# Side-chain requirements for a minibinder against an Actinomycetota cupin

The surface covered by this binder is a face of β-strands with loops at its margins, part of a cupin domain-containing protein from Actinomycetota. Aromatic rings, valines and threonines make up much of the face, with charged and amide side chains among them.

Target sequence: MSETTKKPAPGQTQGAQQGPKFDPADYAAELQNVRENRRIGTQIWFENDQVRIWDLSLEPGERVPFHCHDETYFWTVTDAGRVLQRYDDGTSRIVDVEVGHTNFLTYGAHECTVHDLENIGDTFFRCVTVVLKGADQARPA

The starting design is an 81-residue minibinder: VSTIERITADDPETIKIVIRALIFVLRYLRRMLKTKGYGLSSQERRQIRQAIRILQRLLTSLQRRFRHGDDDDDVILFVRR

Backbone model:
Amino acid sequence: MSETTKKPAPGQTQGAQQGPKFDPADYAAELQNVRENRRIGTQIWFENDQVRIWDLSLEPGERVPFHCHDETYFWTVTDAGRVLQRYDDGTSRIVDVEVGHTNFLTYGAHECTVHDLENIGDTFFRCVTVVLKGADQARPA
Amino acid sequence: VSTIERITADDPETIKIVIRALIFVLRYLRRMLKTKGYGLSSQERRQIRQAIRILQRLLTSLQRRFRHGDDDDDVILFVRR
């Protein structure tokens, strides 16, 4: 029943342009159990009962595999770059982001976003992602 | 303040990055609340206010720790609006 093609709510990354289509079957292993994958960054820097803060750091050509978002979160860019986000419906977006570029995403019941993130630029990229734990739902297991 | 906090990265450079990120996020969230054109629902406004409280408390805590343990004051000086 789960619909995994939900795009981000209003407040999406400004300046995103439509990227190339791709075949989701090329990522079948990552997508098979993606709803259980909550590794949305490269490492956790801080966590308490209310927030979880992720570092997301990518050298050129590196990517974060497909993962699932269903909690309210914000991300902000600390090192500028050009990134590609692929979605589980075979669409993608290319975004040029500058330092301080910030986005806010919320989810209703049963909504989720499934996407990856790849650094397609020539320089190191970093964003910091802040998840609000339990804003609208029971604490995750 | 008895809030349970777990900080898994405690080197000064990582703390500086987190402080910068929190400043960016807090600025953005406060702007969203002040700007009527964003079309925020009542629930979204409540979530944003909660986020501001949580993140401001964290920012203040990190800035205090950084001031006491570091000769580099540049991060603290960049907290101005």

The binder meets the target through a loop and two helices. The loop makes backbone hydrogen bonds with the strand carrying target W45, helix 1 runs across the face from that tryptophan to target F104, and helix 2 returns toward target F46.

Nothing here is measured in the laboratory: both the structures and the effects of mutations are computational predictions. All mutations are in the binder, and each mutant is built from and compared with the working design, the best one up to that point.

## 1. V18I and Q43E

Together, V18I and Q43E are predicted to be advantageous. In helix 1, I18 rests against target W45 as the valine does, but offers the indole one more carbon. In helix 2, position 43 goes from having no stable contact to grazing target R139, while binder A9 loses its packing against target W45. Fuller hydrophobic packing or a weak charge attraction could account for the gain, but the two cannot be separated. Both mutations enter the working design.

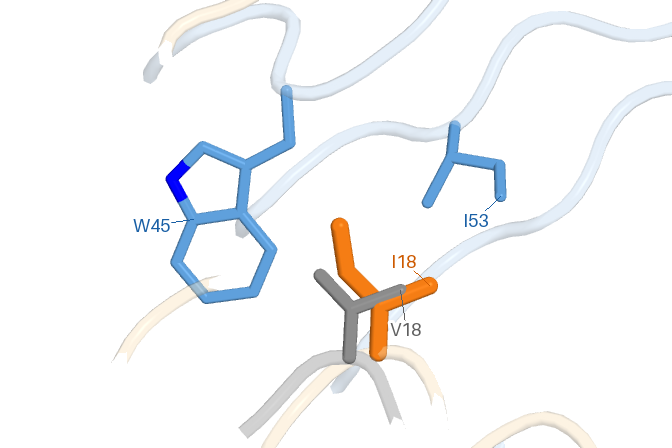
V18I beside target W45 and I53, with the old side chain in gray, the new one in orange and target residues in blue. Each close-up shows one of several predicted models, with close polar atoms joined by dashes; a bond that most other predictions lack is treated as absent in the text.

## 2. E5Y and T8W

The loop mutations E5Y and T8W are predicted to be severely damaging. Binder E5 and T8 only brush target E47 and W45, respectively, and the mutant cannot be placed reliably on the target. Large rings may fit poorly where the two backbones run close together. The working design is unchanged.

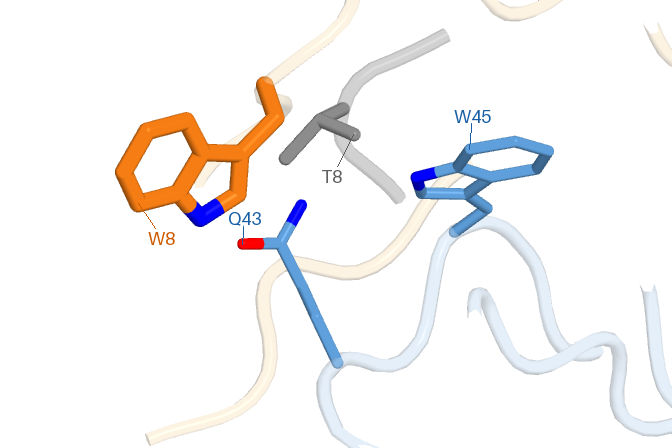
T8W with target Q43 and W45.

## 3. R6I and T8L

With R6I and T8L, the binder underperforms badly in silico. Loop position 6 trades a light contact with target E47 for equally light ones with target F46, E47 and N48. Position 8 leaves target W45 to lie against target F46, and binder A51 gains target L132. These added contacts do not explain the loss, although the loop may prefer polar side chains here. Neither mutation is kept.

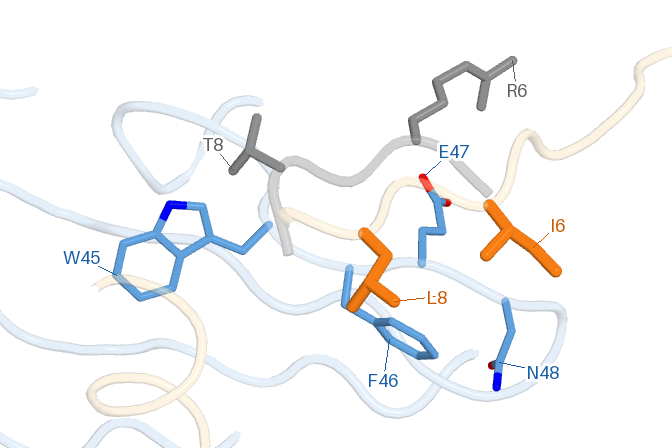
R6I and T8L near target W45, F46, E47 and N48, with the old binder superimposed on the new pose.

## 4. Y28F and L29P

Combining Y28F with L29P in helix 1 is expected to hurt. Y28 lies on target T102 and N103, whereas F28, lacking the hydroxyl, lies on target G100 and T102. Position 29 still meets target F74, but the binder shifts, bringing its A51 onto target L132 and its I54 onto target V51. Proline cannot donate a backbone hydrogen bond and may distort the helix, though the missing hydroxyl could also matter. The pair is discarded.

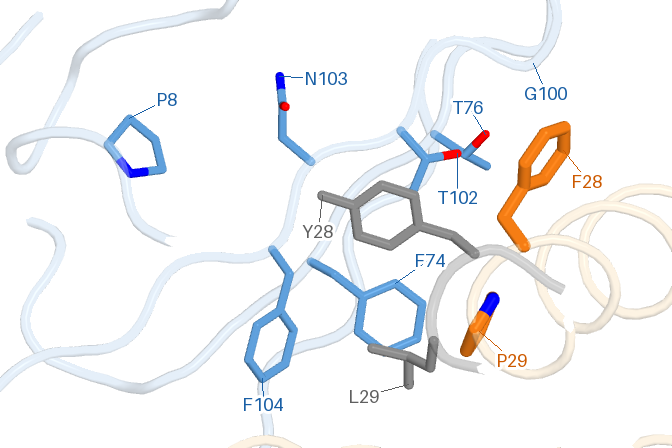
Y28F and L29P among target F74, G100, T102, N103 and F104.

## 5. L58R

L58R alone is predicted to diminish binding sharply. The leucine, in helix 2, sits against target F46, and with arginine no dependable arrangement of the complex emerges. A long, charged side chain is probably a poor substitute for a hydrocarbon beside this ring. L58 stays.

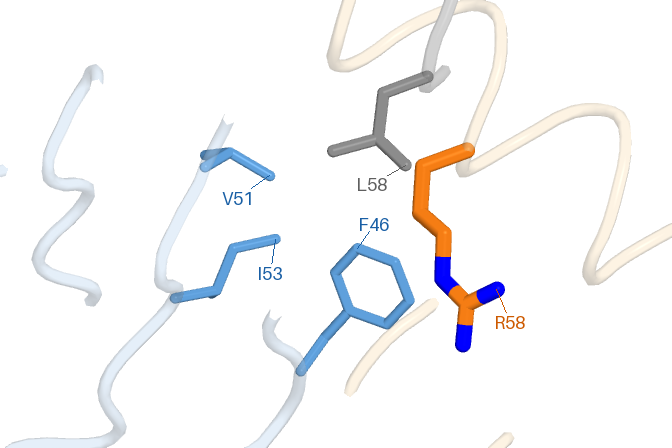
L58R with target F46, V51 and I53.

## 6. I18V and R57M

The mutant carrying I18V and R57M underperforms by a wide margin in silico. Position 18 touches target W45 with either side chain, and position 57, in helix 2, has no lasting target contact before or after. The result is consistent with a preference for isoleucine at 18, but the contacts do not explain its size, and removing the arginine may contribute. The working design retains I18 and R57.

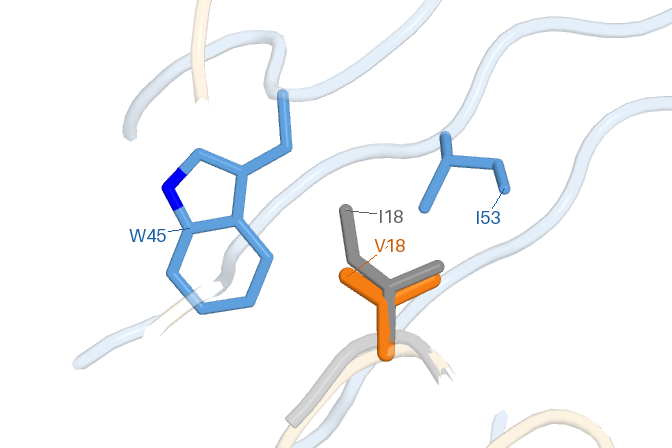
I18V next to target W45 and I53.

## 7. A21S and I54R

A21S with I54R is predicted to be highly damaging. In the working design, A21 of helix 1 contacts target V128 and I54 of helix 2 contacts target Q50; the mutant's placement is uncertain. Both mutations put polar groups where nonpolar ones meet the target, so either could carry a cost for shedding water. Neither is adopted.

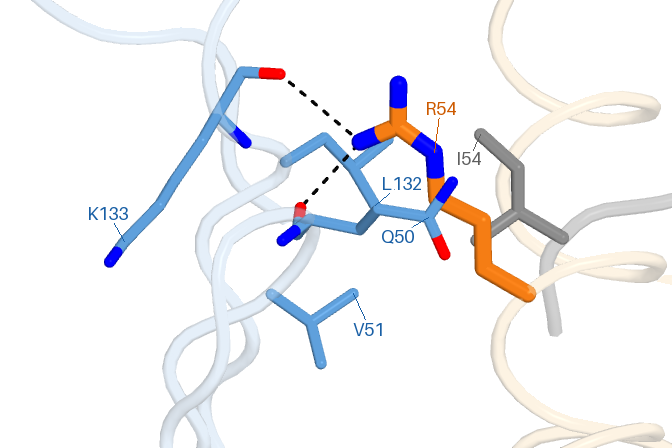
I54R with target Q50, V51, L132 and K133.

## 8. F24I

F24I is expected to hurt considerably. From helix 1, the phenylalanine spans target T76, V99 and G100. Isoleucine no longer reaches target V99, and binder Y28, a turn away, loses target N103. A flat ring can lie close to the backbone exposed at a glycine, which a shorter, β-branched side chain probably does less well. F24 remains.

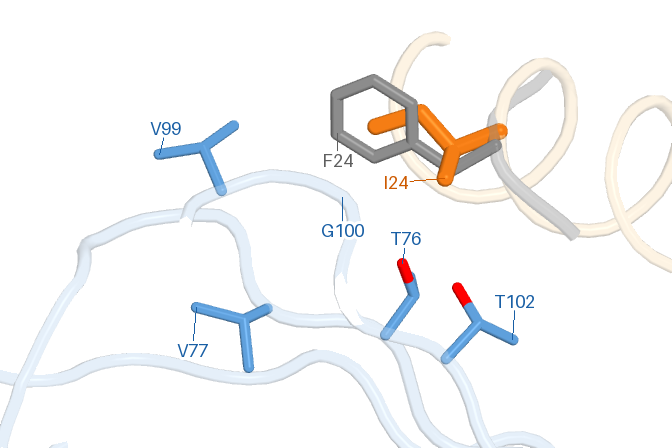
F24I against target T76, V99 and G100.

## 9. F24L

At the same position, F24L is predicted to diminish binding, though less severely than isoleucine. Leucine likewise keeps target T76 and G100 while giving up target V99, and binder Y28 again parts from target N103. The contacts therefore do not distinguish the two isomers; leucine's greater compatibility with a helix may soften the loss. The mutation is not kept.

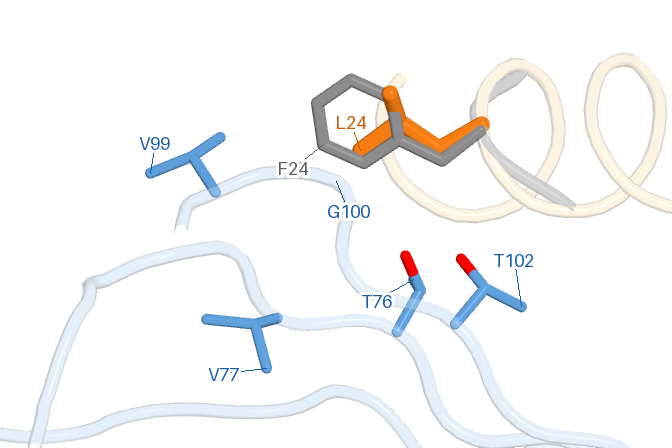
F24L against target T76, V99 and G100.

## 10. F24H

F24H underperforms heavily in silico. Of the phenylalanine's partners, histidine retains only target G100. New contacts elsewhere, from binder A9, L29 and A51 to target W45, F104 and L132 respectively, do not compensate. Since a smaller polar ring and both aliphatic replacements fall short, this site appears to favor a side chain that is at once large, flat and nonpolar. The working design keeps its phenylalanine.

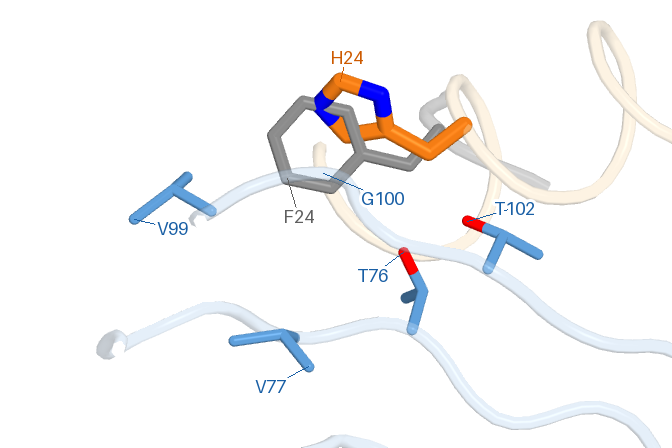
F24H with target T76, V99 and G100.

## 11. A21F

A21F is predicted to be very damaging. The alanine's methyl group meets target V128, and the phenylalanine mutant has no trustworthy docked structure. Helix 1 probably passes too close to the strands here to accommodate a ring. A21 is retained.

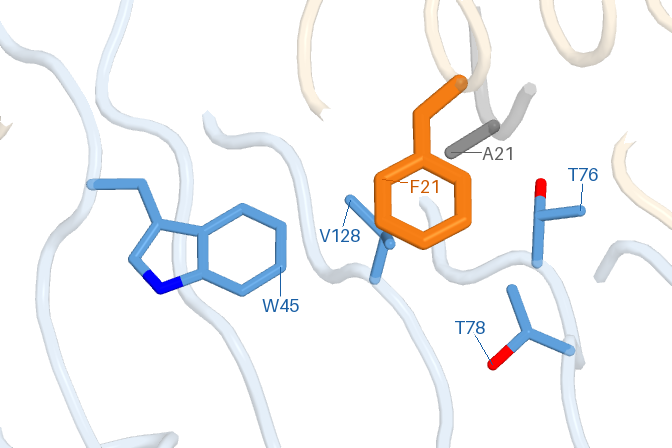
A21F amid target W45, T76, T78 and V128.

## 12. T8S and I17V

T8S and I17V, each removing a single carbon, are together predicted to diminish binding greatly. Loop position 8 skims target W45 either way. In helix 1, I17 bridges target W45 and R126, but valine reaches only the tryptophan. That shortened reach is a plausible cause, although an effect of serine on the loop cannot be excluded. Both mutations are dropped.

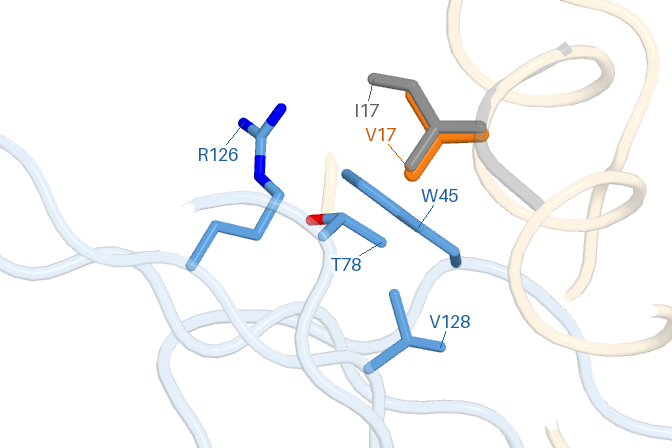
I17V with target W45, T78, R126 and V128.

## 13. Q47V

Q47V is predicted to boost binding. The glutamine, in helix 2, makes only glancing contact with target T106 and R139, whereas valine nestles among target T72, T106 and A135. The methyl groups of these threonines and the alanine probably form a small nonpolar recess that suits a compact hydrocarbon better than a flexible amide. Binder Y28 also gains a hydrogen bond to target N103. Q47V joins the working design.

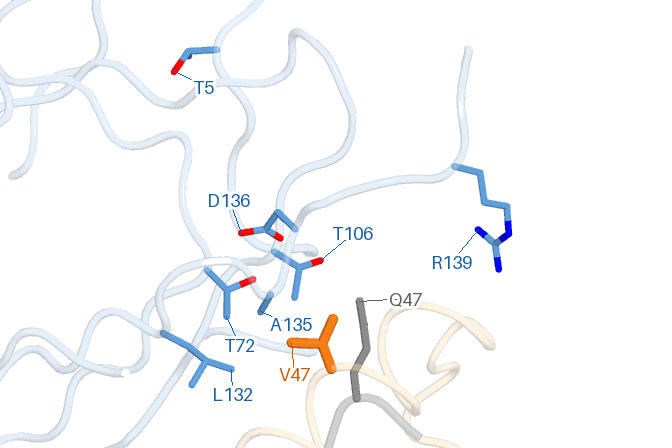
Q47V among target T72, T106, A135 and R139.

## 14. V25T and V47L

Introducing V25T and V47L is expected to hurt substantially. In helix 1, threonine at 25 keeps target F74 but loses target T76; in helix 2, leucine at 47 keeps target T106 and A135 but loses target T72. Binder Y28 also gives up its hydrogen bond to target N103 and its packing against target N103 and F104. A hydroxyl in a nonpolar contact, an ill-fitting leucine, or both may loosen the interface. Both valines stay.

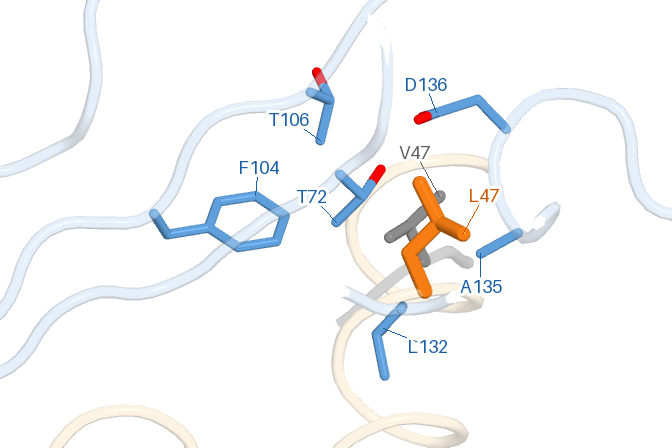
V47L with target T72, F104, T106 and A135.

## 15. Q50E and L55M

The helix 2 pair Q50E and L55M underperforms in silico. Binder position 50 loses a faint contact with target A135. Methionine at 55 preserves the leucine's contact with target V130 and adds target F74, yet binder V47 separates from target T72. The more flexible methionine or the new negative charge may unsettle the helix's fit. The working design stands.

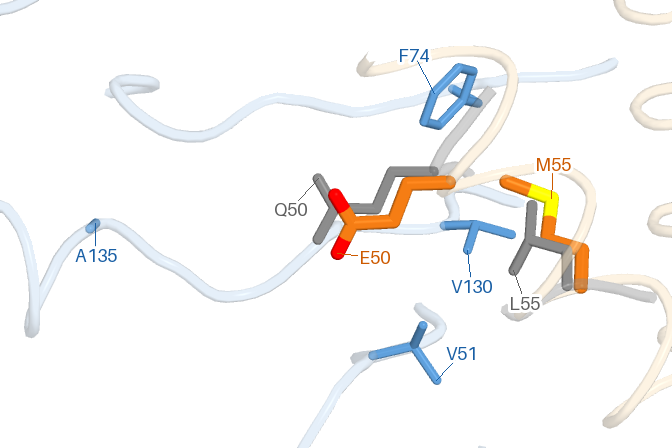
L55M and Q50E near target V51, F74, V130 and A135.

## 16. F24I and S42E

F24I, now paired with S42E, is predicted to be strongly damaging. In place of the ring's close fit, isoleucine merely grazes target T76, G100 and T102, and binder I17 loses target R126. Position 42, in helix 2, makes no persistent target contact as either residue. Because F24I alone causes a large predicted loss in mutant 8, it is the likely cause here. Neither mutation is carried forward.

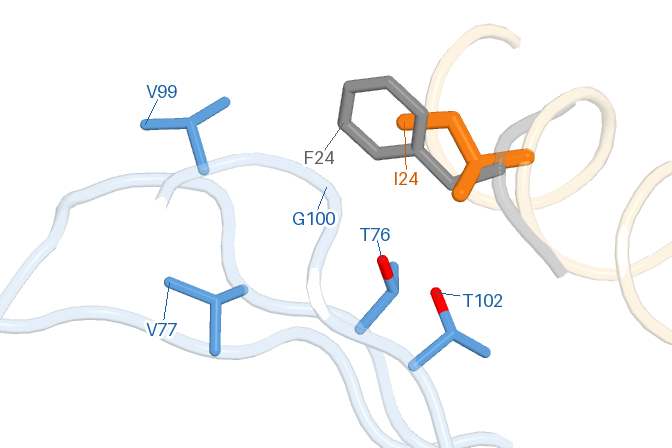
F24I beside target T76, V99, G100 and T102.

## 17. E44D and V47L

E44D together with V47L is predicted to diminish binding steeply. In helix 2 of the working design, E44 lightly touches target T106 while V47 sits among target T72, T106 and A135. The mutant cannot be positioned with confidence, so its contacts are unknown. V47L is shared with mutant 14, which suggests that leucine fits poorly, but it is never tested alone. This pair is also set aside.

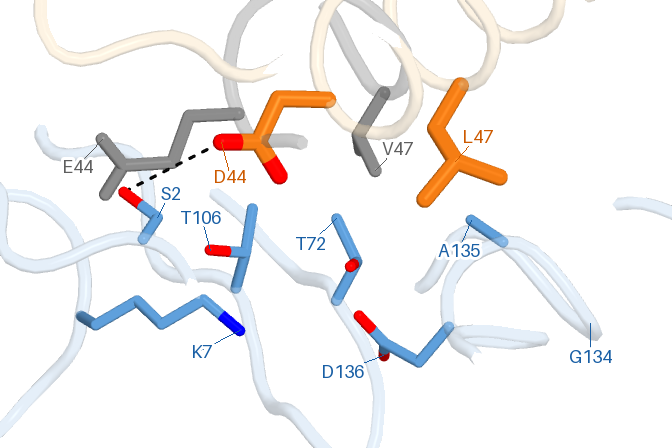
V47L and E44D with target T72, T106, A135 and D136.

## The final design and its interface

The best design overall is mutant 13, which carries V18I, Q43E and Q47V and far outperforms the starting design in silico. Its interface is predicted with confidence.

Final sequence: VSTIERITADDPETIKIIIRALIFVLRYLRRMLKTKGYGLSSEERRVIRQAIRILQRLLTSLQRRFRHGDDDDDVILFVRR

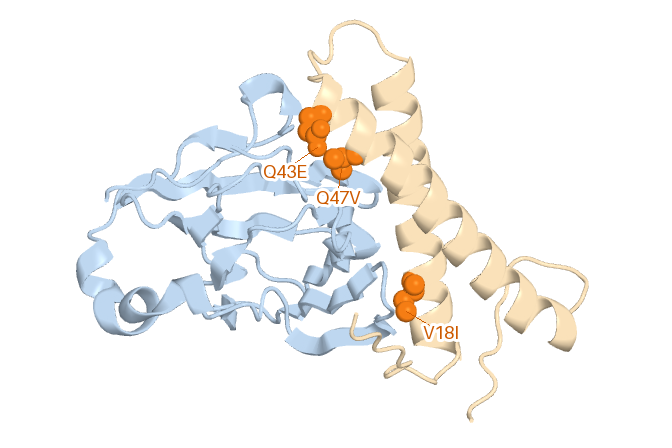
The whole final complex, with the target in pale blue, the binder in pale orange and the side chains that differ from the start as orange spheres.

The predictions favor a largely nonpolar binder face whose side chains are closely matched in size to the target. Along helix 1, this means isoleucines at 17 and 18 against target W45, a small alanine at 21 over target V128, and phenylalanine at 24 across target T76, V99 and G100. Binder V25 and L29 cover target F74, and binder Y28 hydrogen-bonds to target N103. Along helix 2, they favor a compact valine at 47 among target T72, T106 and A135, with hydrophobic residues at 54, 55 and 58 against target L132, V130 and F46. Single mutations support the preferences at 21, 24, 47 and 58; the others rest on paired mutations and are less certain.

The same predictions argue against bulk at 21, a smaller or more polar substitute at 24, and arginine at 58. More tentatively, they disfavor large hydrophobic residues in the loop, proline within helix 1, leucine at 47, and polar groups at the nonpolar contacts made by 21, 25 and 54.